Substitutions in an antibody against a Rhizobium deaminating enzyme

The target is a glycine/D-amino acid oxidase-like deaminating enzyme from Rhizobium, possibly just one domain of it. The site spans strand residues E13, G18, G19, R20 and R22, and loop residues R15 to T17 and Y80 to D83.

Target: MALHLWTKPVTVEARATGGRIRIPSPDRALEYMMNEWPTLEEGQAYKEAKQAMLDAAEGNIDPESARQAFIAALEEGEVYVFDK

Starting antibody Fv: VH: EVQLQESGPSLVKPSQTLSLTCSVTGDSVDRGIWSWIRKFPGNKLEYMGYIHYDGSTYYHPSLKSRISITRDTSKNQYYLQLNSVTTEDTATYYCASEDEMVWGAGTTVTVSS VL: DIVLTQSPATLSVTPGDSVSLSCRASQSITENLHWYQQKSHESPRLLIKYTDELASGIPSRFSGSGSGTDFTLSINSVETEDFGMYFCQQDYDRPWTFGGGTKLEIK

The predicted pose of the binder on its target:
């Protein structure tokens, strides 16, 4: 897997623990979506972001486009994003 | 640039309620996370609690029975109320933006007879 | 509660010395460790966030390292404006906590 860092990480709130989570790359975003997503609901933005993270790992999508897709999924899931 | 300023009394008698105001400019209190932190004599720092963008709150367990954090979005202010104070509540009180990780100037409150 | 233990409590140095300040967590906090400086009569100022990310406007002589439970703030060639209190802070889990502080003072 290619580990490409976003120029600007995505930082989110973990409401269960009160912590902040810095997500610096598509690979880490995919791990977050698969392992730490706060709901069981998978809306359209979630599905598109998951595909975008997989595409980024293969070099098939612009990194900033992948970042924006991830933010859209976070907003759909009502996860608070610091410093969009 | 977010700026925060604490205001309130500098002296409170034991058993009374401490009330402080944080006035915020450069950002809105209806977004982000806004906290109250205090520094005791001897340089010990304690997060007292915070209020979220959606109005929900978290309070330190040791203060839970006597603390209240509220906000007034029309004034862009948020507030600390600490009931039944004792001399052990003497401290410098700070408000802070957790999104920007920026603190106000602080206000020293002495609890004394 | 996650306890952050800072050492030493006091560090006396001459300007130009390089120093390291330690912060140790009672359990893993991943990278969720931030460093603040507080000078006399001032509010705390953020130096380092998330272990090693230098805050805006902070001189490059400050750096941070570590992970999990052991964290270090390093100051390369201490300047006179660097004397004061240094606190580590975690936001991995509630309640969010601070270390007891290290006082950096002139020898």
């Amino acid at each position: 897997m290619a580990l490409h860092l976003w120029t600007k990480p995505v930082t989110v709130e973990a409401r269960a623990t009160g912590g902040r989570i810095r997500i610096p790359s598509p690979d880490r975003a995919l791990e977050y979506m698969m392992n730490e997503w706060p709901t069981l609901e998978e809306g359209q933005a979630y599905k598109e972001a998951k595909q975008a993270m997989l595409d980024a790992a293969e070099g098939n999508i612009d990194p900033e486009s992948a970042r924006q897709a991830f933010i859209a999924a976070l907003e759909e899931g009502e996860v608070y994003v610091f410093d969009k | 640039e977010v700026q925060l300023q604490e205001s309130g009394p500098s002296l409170v008698k034991p058993s009374q309620t401490l009330s402080l105001t944080c006035s915020v400019t450069g950002d809105s209190v209806d977004r982000g996370i806004w906290s109250w932190i205090r520094k005791f004599p001897g340089n010990k720092l304690e997060y007292m609690g915070y209020i979220h963008y959606d109005g929900s709150t978290y309070y330190h367990p040791s203060l839970k029975s006597r603390i209240s954090i509220t906000r007034d979005t029309s004034k862009n202010q948020y507030y600390l109320q600490l009931n039944s104070v004792t001399t052990e509540d003497t401290a410098t009180y700070y408000c802070a933006s957790e999104d920007e990780m920026v603190w106000g100037a602080g206000t020293t409150v002495t609890v004394s007879s | 509660d996650i306890v952050l233990t800072q050492s030493p409590a006091t560090l006396s140095v001459t300007p130009g010395d390089s120093v390291s300040l330690s912060c140790r967590a009672s359990q893993s906090i991943t990278e969720n460790l931030h460093w603040y400086q507080q000078k006399s009569h001032e509010s705390p100022r953020l130096l380092i966030k998330y272990t090693d990310e230098l805050a805006s406007g902070i001189p490059s002589r400050f750096s941070g390292s570590g992970s999990g439970t052991d964290f270090t703030l390093s100051i390369n060639s201490v300047e006179t404006e660097d004397f004061g209190m240094y606190f580590c802070q975690q936001d991995y889990d509630r309640p969010w906590t601070f270390g007891g502080g290290t006082k950096l003072e002139i020898k």

All complexes here are computer models, and all outcomes are predicted rather than measured. Numbering is sequential along each chain. Antibody residues are marked heavy-chain or light-chain; unmarked residues are the target's.

Round 1. Heavy-chain M101 grazes R20, while light-chain R94 packs against T17 and G18 and shares a backbone hydrogen bond with T17. What do heavy-chain M101Q and light-chain R94N do?

Result: Predicted affinity is about the same, and the starting design remains the running best. Light-chain N94 loses the packing but keeps the backbone bond, which may be enough here.

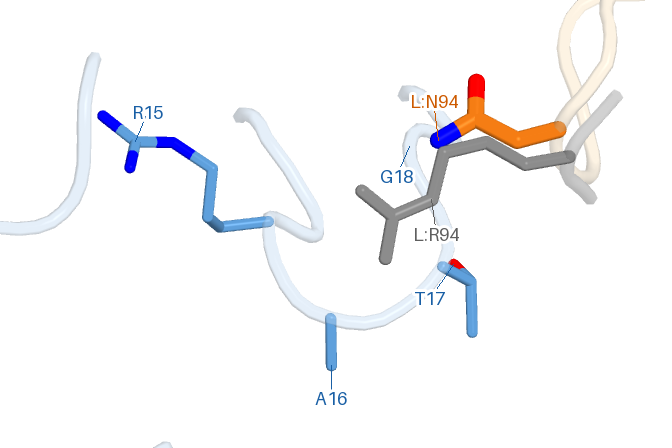
Light-chain R94N beside R15 to G18, with the old side chain gray, the new one orange and target residues blue. Only one of the repeated predictions is pictured each time, with dashes for its possible hydrogen bonds; the text follows the consensus of the predictions, so the two can differ.

Round 2. The heavy-chain G32 backbone hydrogen-bonds to Y80. Heavy-chain Y53, in CDR-H2, packs on Y80 and hydrogen-bonds to E13 and R15. How do heavy-chain G32A and Y53H fare?

Result: The pair is predicted to strengthen binding and becomes the running best. Those hydrogen bonds disappear, but heavy-chain I33 and H52 join H53 against Y80. Closer packing around that ring may explain the gain, though neither substitution can be credited alone.

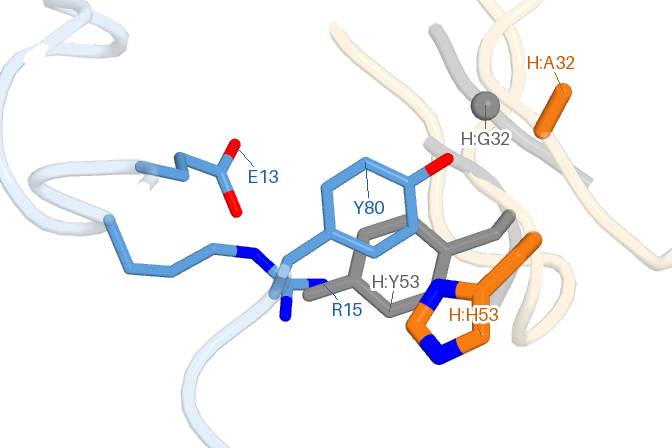
Heavy-chain Y53H and G32A with E13, R15 and Y80.

Round 3. In CDR-H1, the heavy-chain R31 backbone hydrogen-bonds to Y80, and heavy-chain I33 packs on Y80 and F82. What follows from heavy-chain R31E and I33M?

Result: The design ranks about level and is not kept. Heavy-chain E31 only brushes Y80, and heavy-chain M33 packs on F82 alone, suggesting some tolerance in this loop.

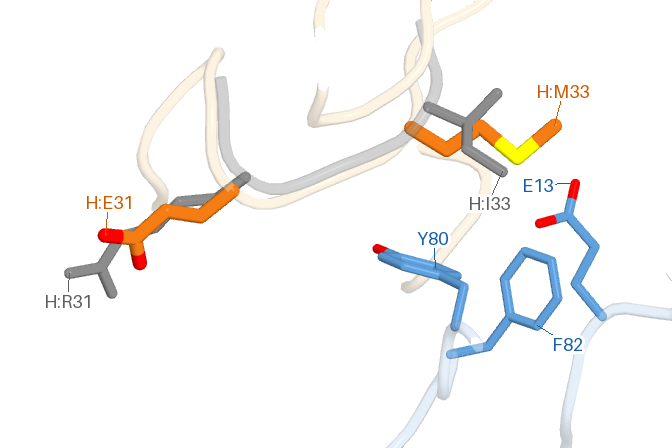
Heavy-chain I33M and R31E with E13, Y80 and F82.

Round 4. Heavy-chain Y50 lightly touches E13 and G18, and light-chain N32 hydrogen-bonds to the R20 backbone. What happens with heavy-chain Y50G and light-chain N32Q?

Result: Predicted affinity is lower, so both are dropped. The glycine makes no lasting contact, and the glutamine packs on R20 without the hydrogen bond. Salt bridges from heavy-chain E98 to R20 and light-chain E31 to R22 also vanish. The longer amide may fit the backbone poorly.

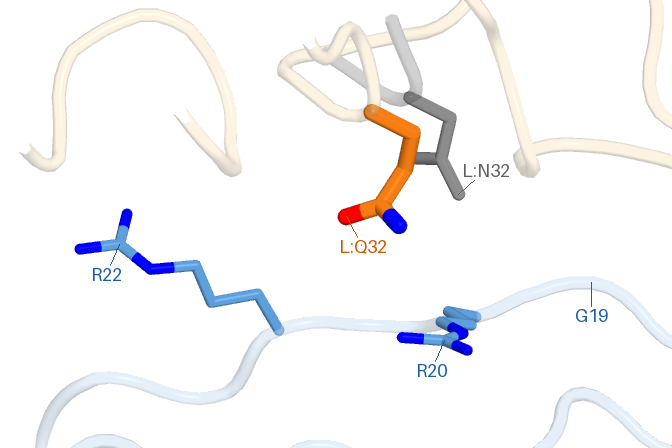
Light-chain N32Q with G19, R20 and R22.

Round 5. Heavy-chain E98, in CDR-H3, holds R20 through a salt bridge and a backbone hydrogen bond. Light-chain R94 now bonds to the backbone from R15 to T17. How do heavy-chain E98I and light-chain R94S compare?

Result: They are predicted to impair binding and are set aside. Isoleucine keeps the backbone bond but cannot form the salt bridge, and the short serine reaches only T17. Either loss could matter.

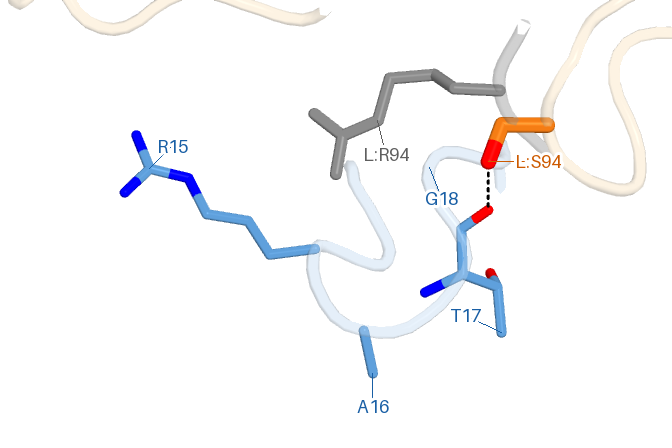
Light-chain R94S beside R15 to G18.

Round 6. Light-chain Y50, in CDR-L2, lies against R20 and R22. What does light-chain Y50Q do alone?

Result: This design ranks higher and becomes the running best. The glutamine packs on R22 and adds a hydrogen bond to it through its own backbone, while heavy-chain M101 settles against R20. A slimmer, flexible side chain probably lets the chain approach this strand more closely.

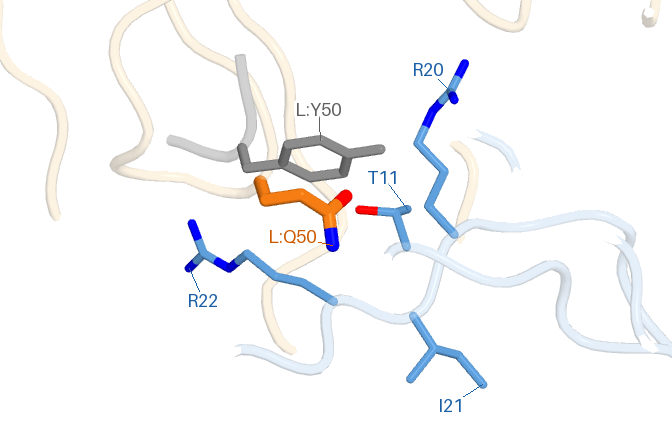
Light-chain Y50Q with T11, R20, I21 and R22.

Round 7. Heavy-chain E98 pairs with R20, and light-chain Q50 bonds to R22. What comes of heavy-chain E98R with light-chain Q50Y?

Result: By the model, the variant is less likely to bind, and it is discarded. The arginine packs on R20 and F82 and bonds to the G18 backbone, but brings like charges together. The tyrosine bonds to R20 and loses the backbone bond to R22. Undoing round 6 could account for the decline.

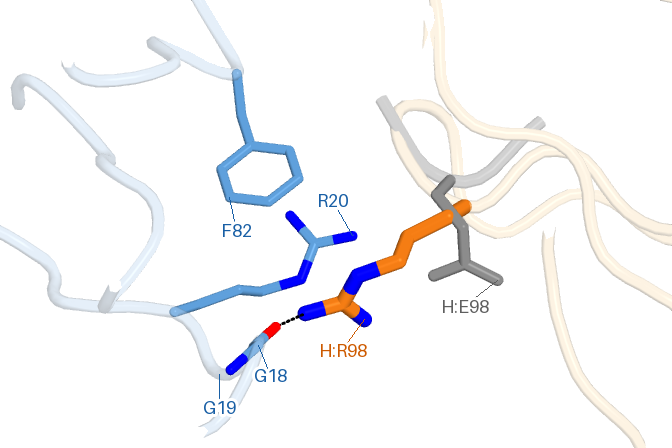
Heavy-chain E98R with G18, G19, R20 and F82.

Round 8. In CDR-L1, light-chain E31 forms a salt bridge with R22, and light-chain N32 bonds to the R20 backbone. What is the effect of light-chain E31D and N32L?

Result: Predicted affinity is far lower, and neither is kept. Aspartate preserves the salt bridge, whereas leucine packs on R20 but has no polar group for its backbone. As in round 4, that missing bond is a plausible cause, though not an isolated one.

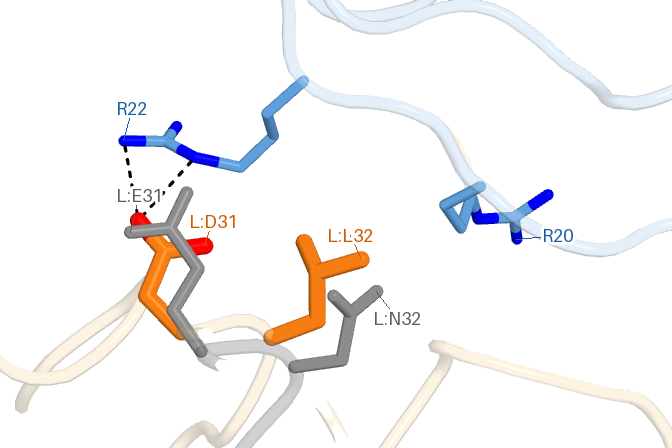
Light-chain N32L and E31D with R20 and R22, the old binder laid onto the new pose.

Round 9. Heavy-chain H53 rests on Y80, and light-chain Q50 on R22. What if heavy-chain H53Y and light-chain Q50Y restore both tyrosines?

Result: The design ranks far lower, so the running best stands. CDR-H2 regains contacts with R15, but heavy-chain R31, I33 and H52 lose their hold on Y80, and the backbone bond to R22 goes. The R15 contacts appear to be poor compensation.

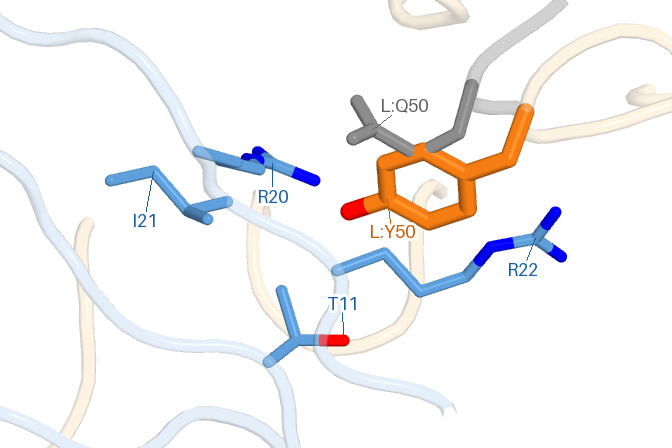
Light-chain Q50Y with T11, R20, I21 and R22.

Round 10. Light-chain H34 skims R20, while light-chain R94 packs on T17 and bonds to the A16 and T17 backbone. How do light-chain H34E and R94L perform?

Result: The model predicts weaker binding, and both are dropped. The glutamate finds no steady partner. Leucine packs on T17 and G18 and bonds to T17 backbone to backbone, but loses A16. An unpaired charge or that lost reach may be responsible.

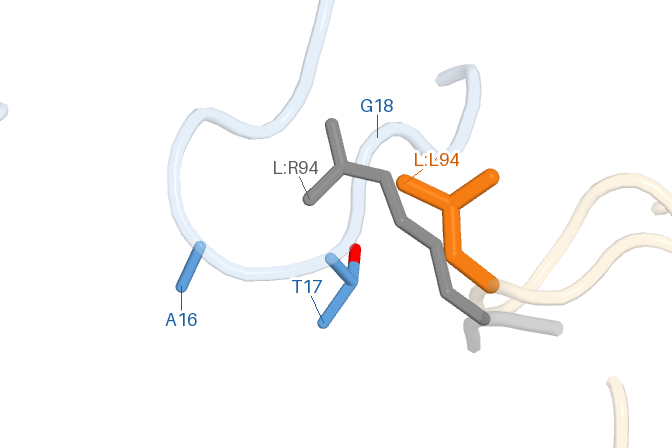
Light-chain R94L with A16, T17 and G18.

Round 11. Heavy-chain D99, in CDR-H3, packs against Y80 and hydrogen-bonds to it. What does heavy-chain D99L change?

Result: It is predicted to weaken binding greatly and is rejected. Leucine packs on F82 instead, and both the heavy-chain R31 bond to Y80 and the heavy-chain E98 salt bridge disappear. The aspartate's polar grip on Y80 probably helps position its neighbors.

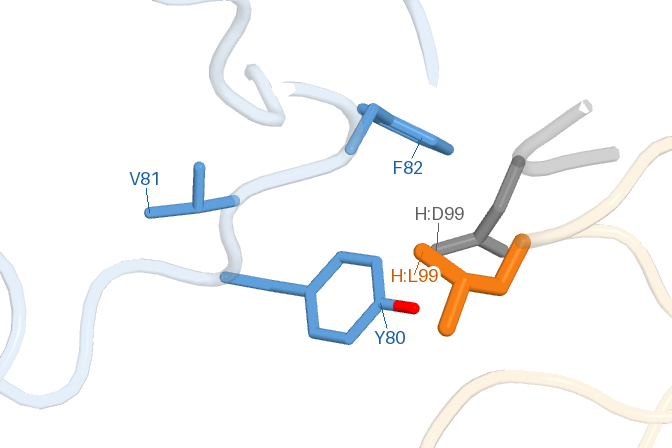
Heavy-chain D99L with Y80, V81 and F82.

Round 12. Heavy-chain H52 bonds to E13 and packs on E13 and Y80; light-chain Q50 contacts R22. Where do heavy-chain H52A and light-chain Q50I rank?

Result: They rank lower and are not carried forward. Isoleucine retains the backbone bond to R22 and packs on R20 and R22, but alanine loses steady contact with the target. Leaving E13 without that partner seems the likelier cost.

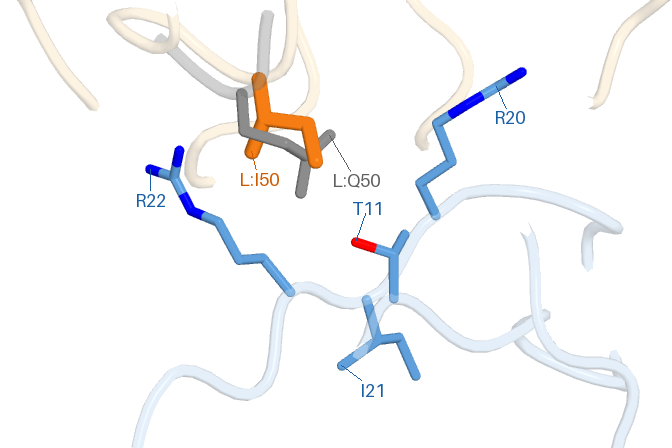
Light-chain Q50I with T11, R20, I21 and R22.

Round 13. Heavy-chain A32 is just in reach of Y80, and light-chain R94 holds A16 and T17. What about heavy-chain A32K with light-chain R94L?

Result: Predicted affinity is lower, leaving the running best unchanged. Lysine adds no firm contact, leucine only packs on T17, and heavy-chain R31 loses its bond to Y80. The lost hydrogen bonds may explain the decline.

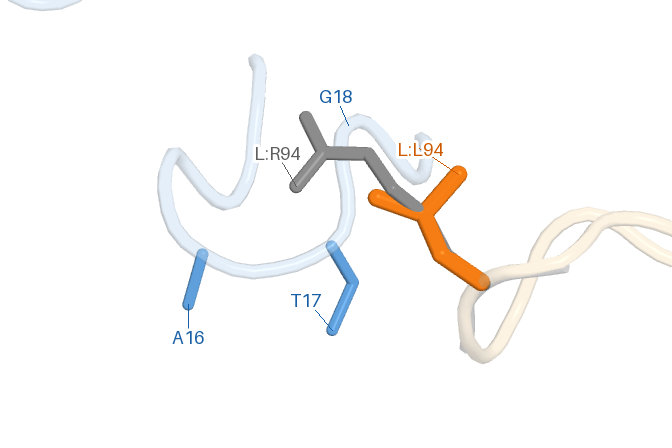
Light-chain R94L with A16, T17 and G18.

Round 14. Heavy-chain H52 contacts E13 and Y80, and heavy-chain E98 pairs with R20. What do heavy-chain H52R and E98R do together?

Result: They are predicted to improve binding and become the running best. Heavy-chain R52 forms a salt bridge with E13 and packs on R15. Heavy-chain R98 bonds to the G18 backbone and packs on R20 and F82. These gains apparently outweigh the like charges near R15 and R20 and the lost salt bridges to R20. With round 7 in mind, the value of heavy-chain E98R alone remains unknown.

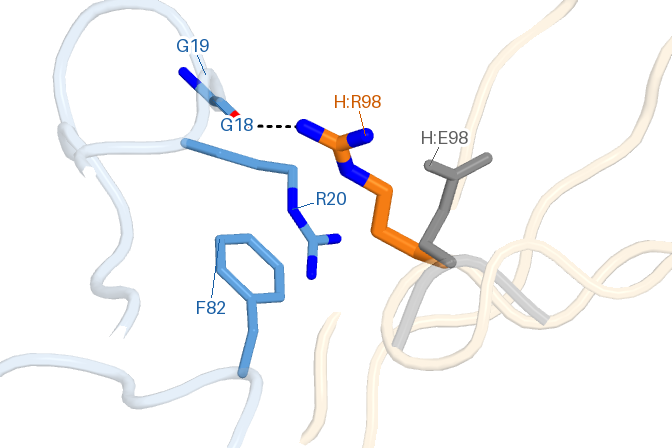
Heavy-chain E98R with G18, G19, R20 and F82.

Round 15. Light-chain Q50 now packs on R20 and R22 and keeps its backbone bond to R22. Light-chain P95 has no lasting target contact. How do light-chain Q50Y and P95L fare?

Result: The variant is less likely to bind, by the model, and is dropped. Tyrosine bonds to R20 and light-chain D91 regains its salt bridge there, while leucine stays out of contact. Once more the backbone bond to R22 is missing, a possible cause, though replacing proline could also disturb CDR-L3.

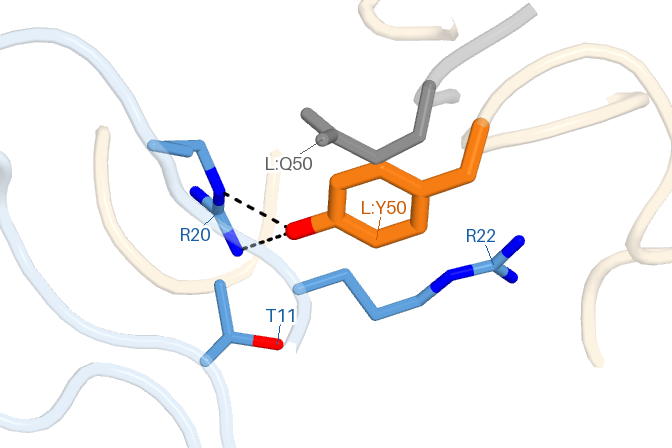
Light-chain Q50Y with T11, R20 and R22.

The overall best is the round 14 design, carrying heavy-chain G32A, H52R, Y53H and E98R and light-chain Y50Q. It ranks far higher than the start, with a confidently modeled interface.

Final design: VH: EVQLQESGPSLVKPSQTLSLTCSVTGDSVDRAIWSWIRKFPGNKLEYMGYIRHDGSTYYHPSLKSRISITRDTSKNQYYLQLNSVTTEDTATYYCASRDEMVWGAGTTVTVSS VL: DIVLTQSPATLSVTPGDSVSLSCRASQSITENLHWYQQKSHESPRLLIKQTDELASGIPSRFSGSGSGTDFTLSINSVETEDFGMYFCQQDYDRPWTFGGGTKLEIK

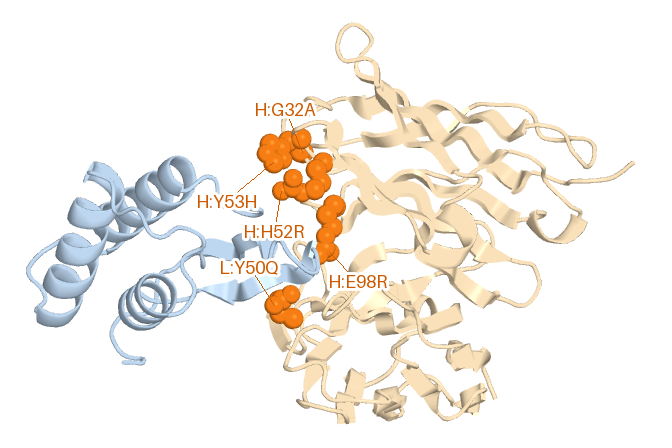
The final complex, with the target pale blue, the binder pale orange and the changed side chains as orange spheres.

The predictions favor a binder that surrounds Y80, with aspartate at heavy-chain 99 to hydrogen-bond to it and heavy-chain I33 and H53 packed against it. For E13, they favor a hydrogen-bond donor at heavy-chain 52, where arginine works in combination with arginine at heavy-chain 98. R22 is met by acidic light-chain E31, D52 and E53, and by glutamine at light-chain 50.

They also favor polar contacts with the target's exposed backbone: asparagine at light-chain 32 for R20, and arginine at light-chain 94 for the loop around T17, with asparagine apparently tolerated there. The clearest things to avoid are leucine at heavy-chain 99 and tyrosine at light-chain 50. On evidence from paired substitutions only, the predictions also discourage replacing light-chain N32, shrinking heavy-chain 52 to alanine, and putting leucine or serine at light-chain 94.